User: The target is a cupin domain-containing protein from Sphingomonadales.

Target sequence: MKRPYVFAPATLLMLTGCYPAAEGERPLVSAPAVPTPVASTRFERTTADAVEFQQLFPGVSAAFLYGGIGQGVPTFQLATIDAGVIFPAHSHSSGYHAVIVAGRFQHWEEGDAERGPIMTAGSHFYQPGGNLHYDSCVGPETCTVSVSFPERADVSFPQ

Starting minibinder sequence: DIKKVIDSLKEFVAEVEANGDPDPELTKIIVAFHLSYVREYQKAGGKLTPEQQAFVDEMKRKYL

This is the structural model for those sequences.
């Protein structure tokens, strides 16, 4: 599949040349004490075939259905992982809940002696912020995972 | 396959440079994701060609 790696959503076109990045036009007066809600307040639904995935790595794609990575707001995403792909060690600044939608998936933390149980559709896990962890799609099917960050979505990899 | 991972990153970065990097935070994450795979490959004894290593080093300097 040859999806552009670079997201080119229509929302980036709102930053067209008609709206130059003037300093006085863009800065917020102050950061709110709590996360600002994601912009949409409208009823939304998207069929599976209309979900727009963005490739993050060969065999790994994500769709940010609500919020967005690096935006500092609650975020809801779908991830697809091809069979046999293992995520390298990574962490997030805040925790997330995951529900397995499809496939045979394993999730474990750094230092665990085992990769944990194979989780199939309906399985849930919570990953605390700050802890290094790994993910694996065992196969033979592609894995799909629903990921909910109640506070914010980001990712860090060890150097 | 390390070659496929590095080629995938080359293609992505070429596209970013051609289109002006509309989401720099996501770009950094995608680059970091690929480089983390390279790190694990090397920890497991995998070898890069000199050309692959130079590209990896450039990506670290430019995006990380």
């Amino acid at each position: 599949m040859k999806r552009p790696y670079v997201f080119a959503p229509a929302t980036l076109l709102m930053l067209t040349g008609c709206y130059p990045a003037a300093e006085g036009e863009r800065p917020l007066v102050s950061a709110p004490a709590v996360p600002t809600p994601v912009a949409s307040t409208r009823f939304e639904r998207t069929t599976a075939d209309a979900v727009e995935f963005q490739q993050l790595f060969p065999g790994v794609s994500a769709a940010f259905l609500y919020g967005g990575i690096g935006q500092g707001v609650p975020t809801f995403q779908l991830a697809t992982i091809d069979a046999g792909v293992i995520f390298p060690a990574h962490s997030h600044s805040s925790g997330y809940h995951a529900v397995i939608v499809a496939g045979r998936f394993q999730h474990w933390e750094e230092g665990d002696a085992e990769r944990g149980p194979i989780m199939t559709a309906g399985s849930h896990f919570y990953q605390p912020g700050g802890n290094l962890h790994y993910d694996s799609c065992v196969g033979p099917e592609t894995c799909t995972v629903s990921v909910s960050f109640p506070e914010r979505a980001d990712v860090s990899f060890p150097q | 396959d390390i070659k496929k991972v590095i080629d995938s990153l080359k293609e992505f970065v070429a596209e970013v440079e051609a289109n002006g990097d509309p989401d720099p935070e996501l770009t950094k994450i995608i680059v970091a994701f690929h480089l983390s795979y390279v790190r694990e490959y090397q920890k497991a004894g995998g070898k890069l060609t000199p050309e692959q290593q130079a590209f990896v080093d450039e990506m670290k300097r430019k995006y990380l």

Advisor: All structures and binding outcomes here are computed predictions, not measurements.

User: Does I30M make a worse binder than the starting design?

Advisor: Yes, it is predicted to bind far worse. I30, on the binder's second helix, rests against target L56, and methionine keeps that contact. Elsewhere, binder I29 loses target I69 and binder H34 loses target P58, while binder Y37 gains contacts with target I86 and P88. The longer, more flexible side chain may unsettle the packing around it. The starting sequence remains the working design.

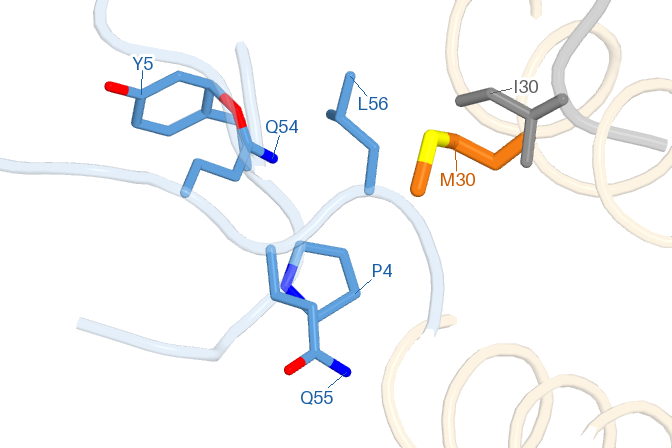
I30M near target Q54, Q55 and L56, with the old side chain gray, the new one orange and target residues blue. Dashes in these pictures mark polar contacts in a single prediction; the discussion ignores those that don't recur across predictions.

User: Say we engineer E11D into the binder. Gain, loss, or no real change?

Advisor: No real change is predicted. E11, on the first helix, only grazes target Y5, and the shorter aspartate grazes target R3 instead. The charge is preserved and neither side chain does much at the interface. E11 stays.

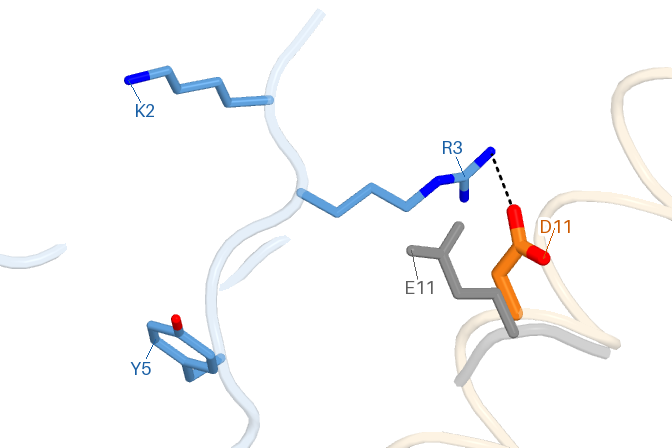
E11D beside target K2, R3 and Y5.

User: Is F33Y predicted to strengthen or weaken binding?

Advisor: It is predicted to weaken it greatly. F33, on the second helix, nestles among target L56, F57, V60, F87, P88 and F157. With tyrosine, the binder docks differently, and the ring loses target L56 and V60 while picking up P58. The likely reason is that this hydrophobic pocket offers the added hydroxyl neither room nor a good hydrogen-bond partner.

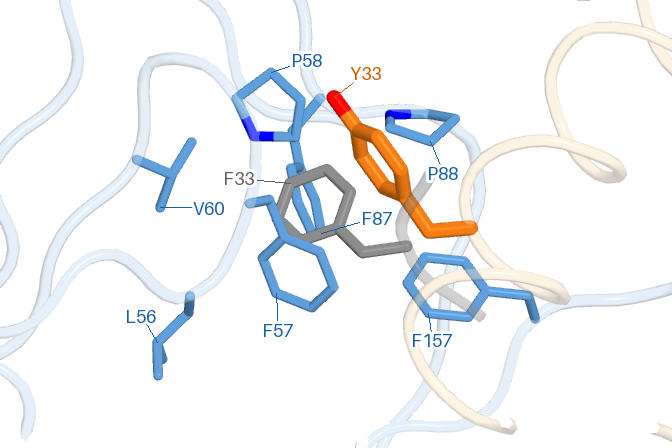
F33Y among target L56, F57, P58, V60, F87, P88 and F157.

User: Is S8A an upgrade?

Advisor: No, a predicted downgrade. S8, on the first helix, hydrogen-bonds to target Y5 and lies against target P58. Alanine makes no lasting contact, and the binder settles in another orientation. Since the mutation removes only a hydroxyl, that group probably helps position the helix.

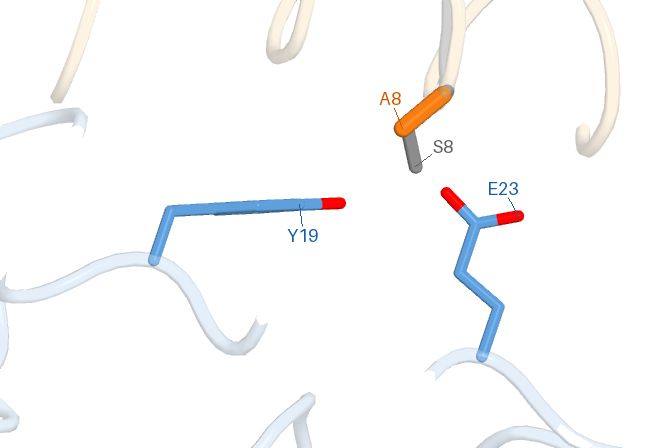
S8A with target Y19 and E23, the earlier binder superimposed on the variant's pose.

User: Would ordering S8N give me a better binder than I have now?

Advisor: No, a worse one is expected. Asparagine can form hydrogen bonds, but it keeps neither of serine's contacts with target Y5 and P58. The binder docks another way, with N8 against target Y19. Polarity alone seems insufficient here, and serine's size may matter too.

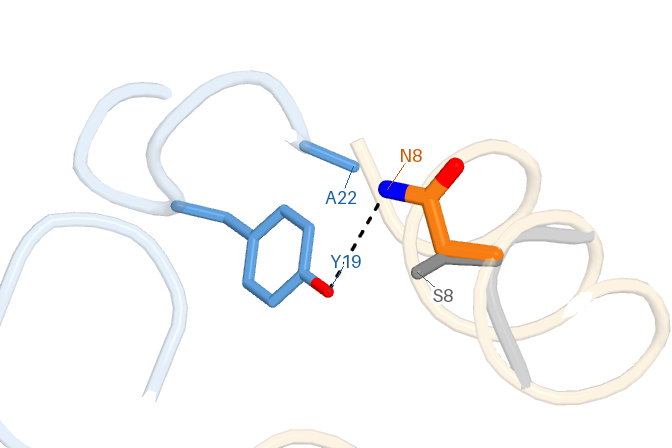
S8N with target Y19 and A22, the earlier binder superimposed on the variant's pose.

User: Would K4R likely compromise the binder's hold on the target?

Advisor: Unlikely; the predicted hold stays about the same. K4, near the start of the first helix, only brushes target P58, as does arginine. One long, positive side chain appears to serve as well as the other at this fringe position, so K4 stays.

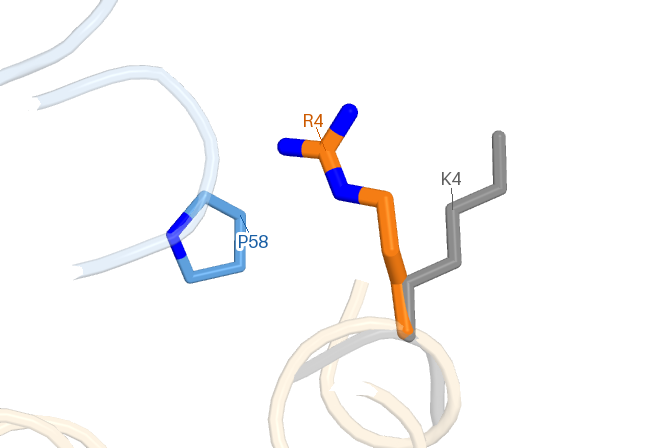
K4R beside target P58.

User: Is the L64I variant a worse binder than the working design?

Advisor: No, it is predicted to bind about the same. L64 is the binder's last residue, in a loop, and has only glancing contact with target Q159. Isoleucine does likewise, so there is little packing for the change in branching to affect. L64 stays.

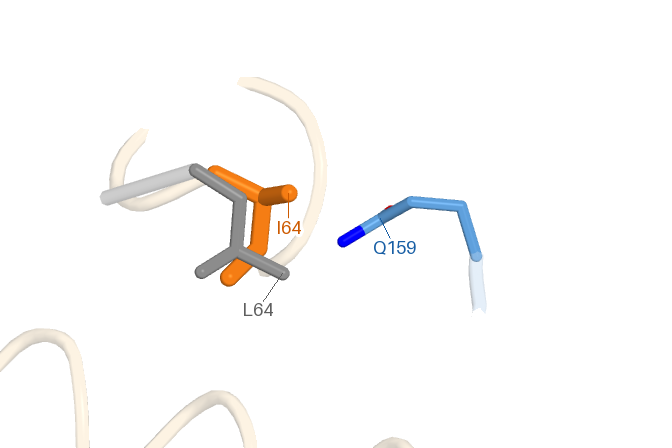
L64I beside target Q159.

User: Suppose we put in S8M. Gain, loss, or no real change?

Advisor: A large predicted loss. Methionine gives up serine's hydrogen bond to target Y5, which it now only skims, and loses target P58. The binder shifts, breaking the contacts of its V5, I29 and I30 with target F57, I69 and L56, respectively. New contacts, including a hydrogen bond from binder Y37 to the backbone of target I86, do not compensate. A long nonpolar side chain seems ill suited to a spot held by a small polar one.

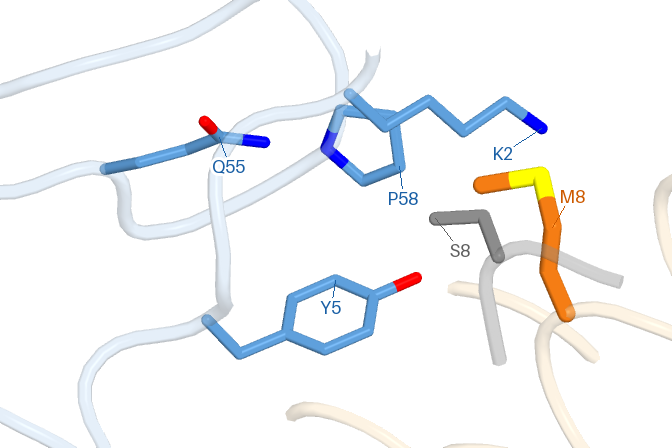
S8M near target K2, Y5, Q55 and P58.

User: Does S8E strengthen or weaken predicted binding?

Advisor: It is predicted to weaken it. Glutamate finds no stable partner in place of target Y5 and P58. The binder slides, its V5 leaving target F57 and its I29 moving from target I69 and V155 onto F57. Alanine, asparagine, methionine and glutamate all fall short, which suggests that position 8 needs both small size and a hydroxyl.

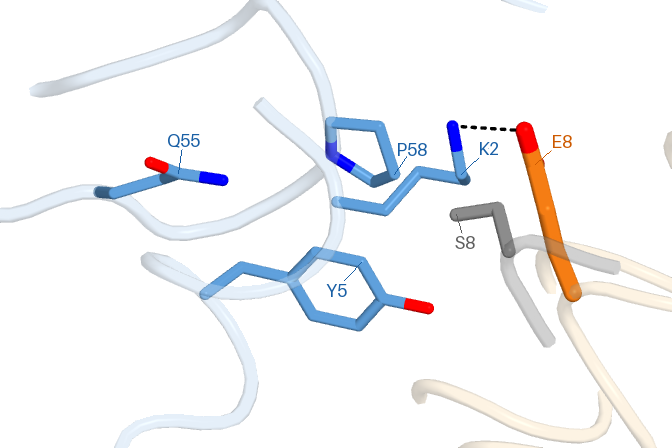
S8E near target K2, Y5, Q55 and P58.

User: Does R39N count as an upgrade?

Advisor: No, the prediction is more of a sidegrade. R39, on the second helix, lies along target P158 and Q159 and hydrogen-bonds to the backbone of Q159. Asparagine scarcely reaches either, while binder S8 gains a hydrogen bond to target Q55. Either arginine's grip on the target's tail adds little or the new bond offsets its loss. R39 stays.

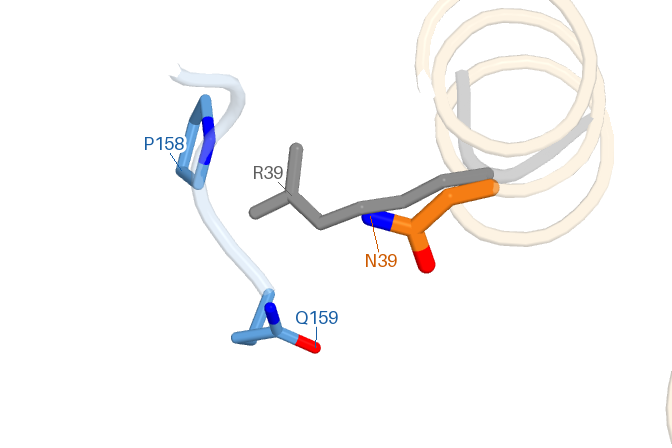
R39N beside target P158 and Q159.

User: If I order I29L, do I get a better binder?

Advisor: Yes, a better binder is predicted. At this second-helix position, both isoleucine and leucine contact target I69 and V155. The binder shifts, however, bringing its E25 against target I69 and G70 and letting its S8 hydrogen-bond to target Q55. Leucine branches farther from the backbone and generally suits helices better, so it may seat the helix more comfortably on this hydrophobic patch. I29L joins the working design.

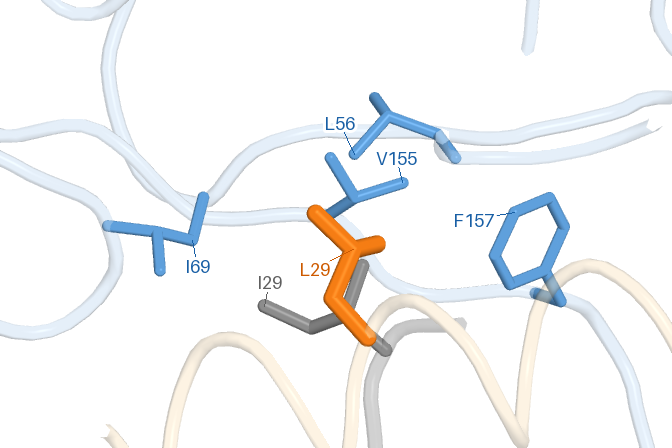
I29L among target L56, I69, V155 and F157.

User: Is Y37Q likely to compromise the hold?

Advisor: Yes, the modelled hold is weaker than that of the I29L working design. Y37, on the second helix, leans on target F57. Glutamine contacts target P88 instead, and the binder takes up a different orientation. A flexible amide is probably a poor substitute for an aromatic ring against that phenylalanine.

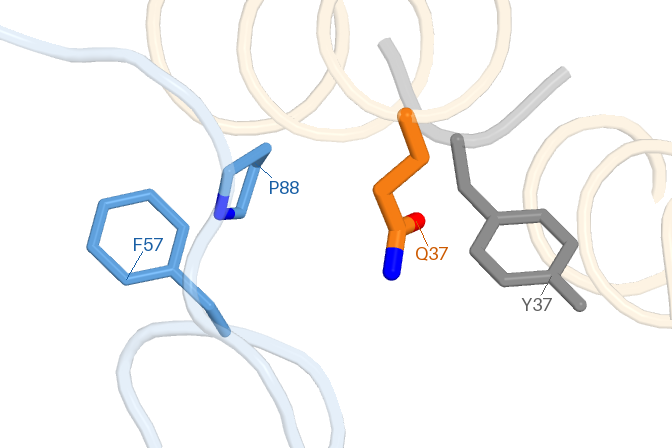
Y37Q near target F57 and P88.

User: Is the binder worse after E25R?

Advisor: Yes, it is predicted to bind much worse. In the working design, E25 on the second helix rests against the target loop at I69 and G70. Arginine keeps no consistent contact, and the binder docks differently. Charge reversal or extra bulk could be responsible, though glutamate shows no salt bridge with the target that would settle the matter.

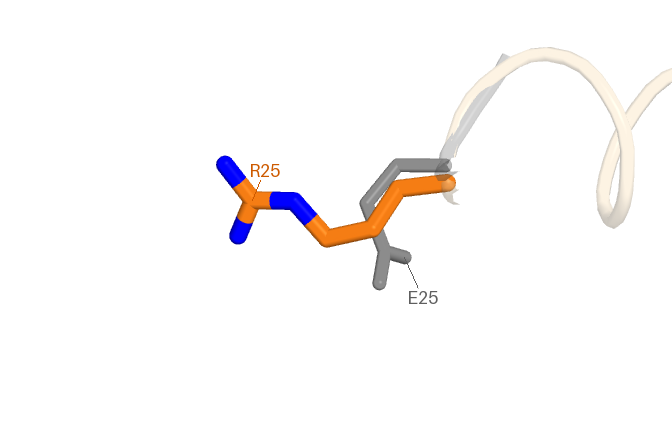
E25R, with the earlier binder superimposed on the variant's pose and no target residue near enough to draw.

User: Say we introduce S36A. Gain, loss, or no real change?

Advisor: A predicted gain. In the working design, S36 on the second helix touches target F157. Alanine keeps that contact and adds target P88. A methyl group probably suits these nonpolar rings better than a hydroxyl does, and alanine also favors helix formation. The working design now carries I29L/S36A.

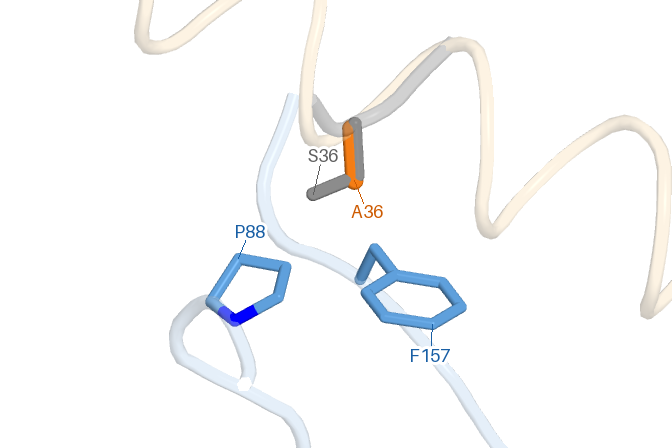
S36A beside target P88 and F157.

User: With S36A in place, is Y37Q predicted to strengthen or weaken binding?

Advisor: It is again predicted to weaken it. Position 37 trades target F57 for P88, as before. The binder shifts, its V5 losing target F57 and its S8 losing target Q55 and P58, while new contacts form with target Y5 and F7. The same outcome in both backgrounds supports the inference that the tyrosine ring helps hold the binder in place.

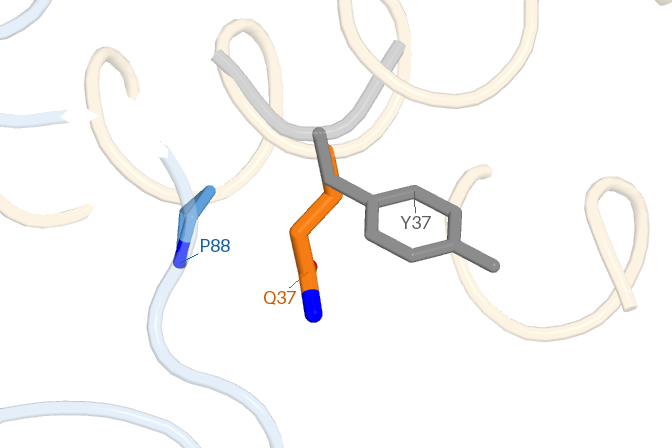
Y37Q near target P88, the earlier binder superimposed on the variant's pose.

User: Would A36P be an upgrade?

Advisor: No, a steep predicted downgrade. Proline keeps alanine's contact with target F157 but loses P88. Farther along the helix, binder E25 lets go of target I69 and G70, and binder L26 of target F64. Proline lacks the backbone NH needed for helical hydrogen bonding, so it may distort the helix that carries most of the interface.

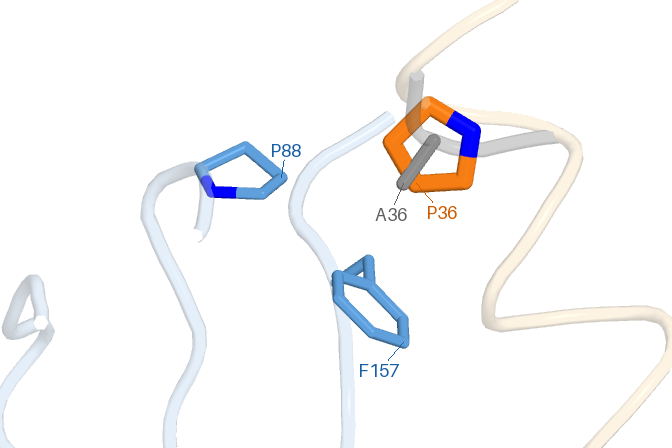
A36P beside target P88 and F157.

User: Would ordering E25K get me a better binder?

Advisor: No, a far worse one is expected. Lysine loses glutamate's contact with target I69, although it stays against G70 and hydrogen-bonds to its backbone. Binder L26 also moves from target F64 to Q54. These changes do not readily explain so large a drop. Since arginine also fares badly, a long, positive side chain seems unwelcome here.

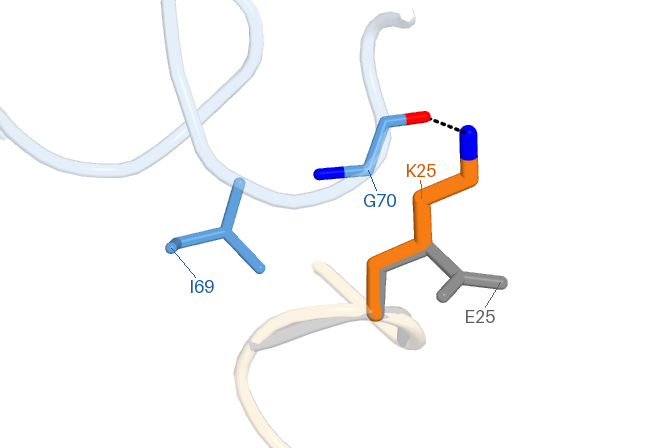
E25K near target I69 and G70, the earlier binder superimposed on the variant's pose.

User: Would E40D likely loosen the binder's hold?

Advisor: Unlikely; the hold is predicted to stay much the same. E40 only brushes target P88, and so does aspartate, which preserves the charge. Binder L29 picks up target F157, without a clear benefit. Position 40 appears peripheral, and E40 stays.

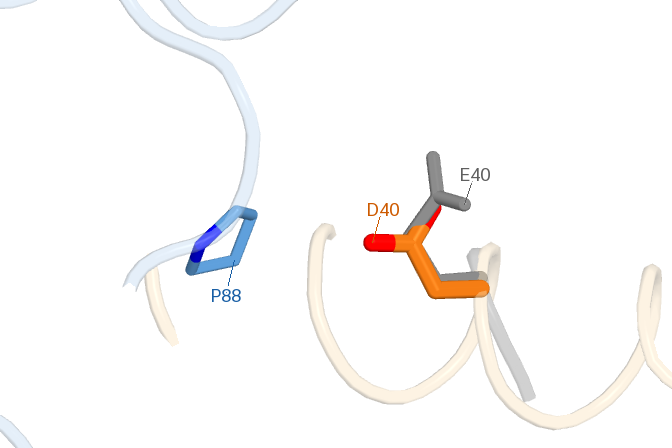
E40D beside target P88.

User: Does I30T leave the binder worse than the working design?

Advisor: Yes, it is predicted to bind worse. I30 now lies against target Q54 and L56. Threonine retains only L56, while binder L26 gains contact with both. Threonine branches like isoleucine but is smaller and more polar, so it probably covers this strand less well. Together with I30M, this suggests that both shape and hydrophobicity matter.

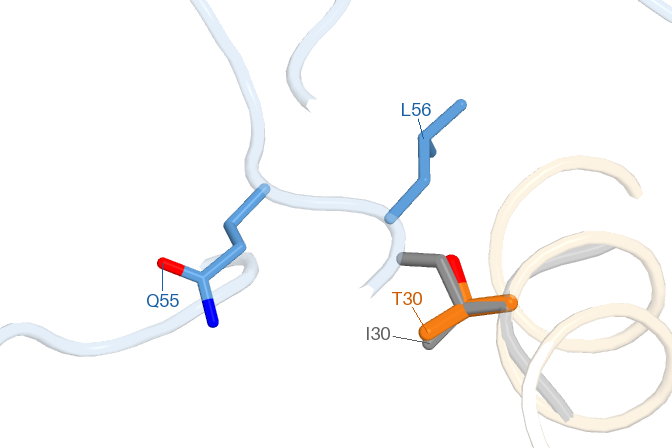
I30T near target Q55 and L56, the earlier binder superimposed on the variant's pose.

User: Which design comes out best overall?

Advisor: The I29L/S36A design, which is predicted to bind better than the starting one and has a confidently modelled interface.

Its sequence is: DIKKVIDSLKEFVAEVEANGDPDPELTKLIVAFHLAYVREYQKAGGKLTPEQQAFVDEMKRKYL

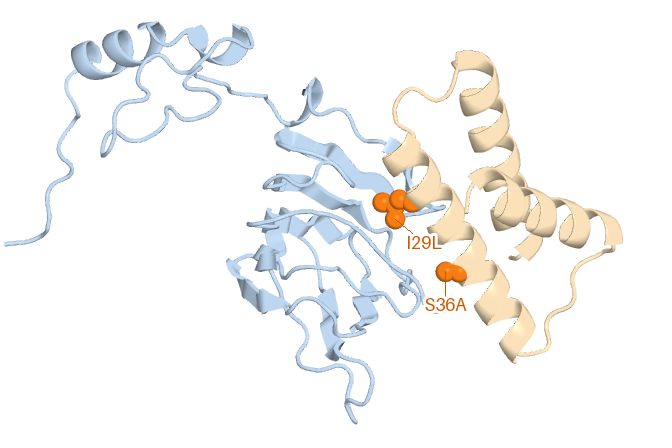
The whole final complex, with the target pale blue, the binder pale orange and the side chains that differ from the start as orange spheres.

User: What does this target want from a binder?

Advisor: The predictions favor a closely fitted hydrophobic face on the binder's second helix. At its center is F33, in the pocket formed by target L56, F57, V60, F87, P88 and F157. Around it, they favor leucine at binder position 29 against target I69 and V155, isoleucine at 30 against target Q54 and L56, a small alanine at 36 against target P88 and F157, and the Y37 ring against target F57. Binder V5, L26, A32 and H34 also make contact, but no variant tests them.

At the edges, the predictions favor the small hydroxyl of binder S8, beside target Q55 and P58, and E25 against the target's I69 and G70 loop. Binder positions 4, 11, 39, 40 and 64 each tolerate the one substitution tried, without a predicted gain.

They argue against tyrosine at binder position 33, methionine or threonine at 30, proline at 36, glutamine at 37, lysine or arginine at 25, and replacing S8. The modelled gains come from subtle changes in side-chain shape and polarity beside the hydrophobic center, with the helix kept intact.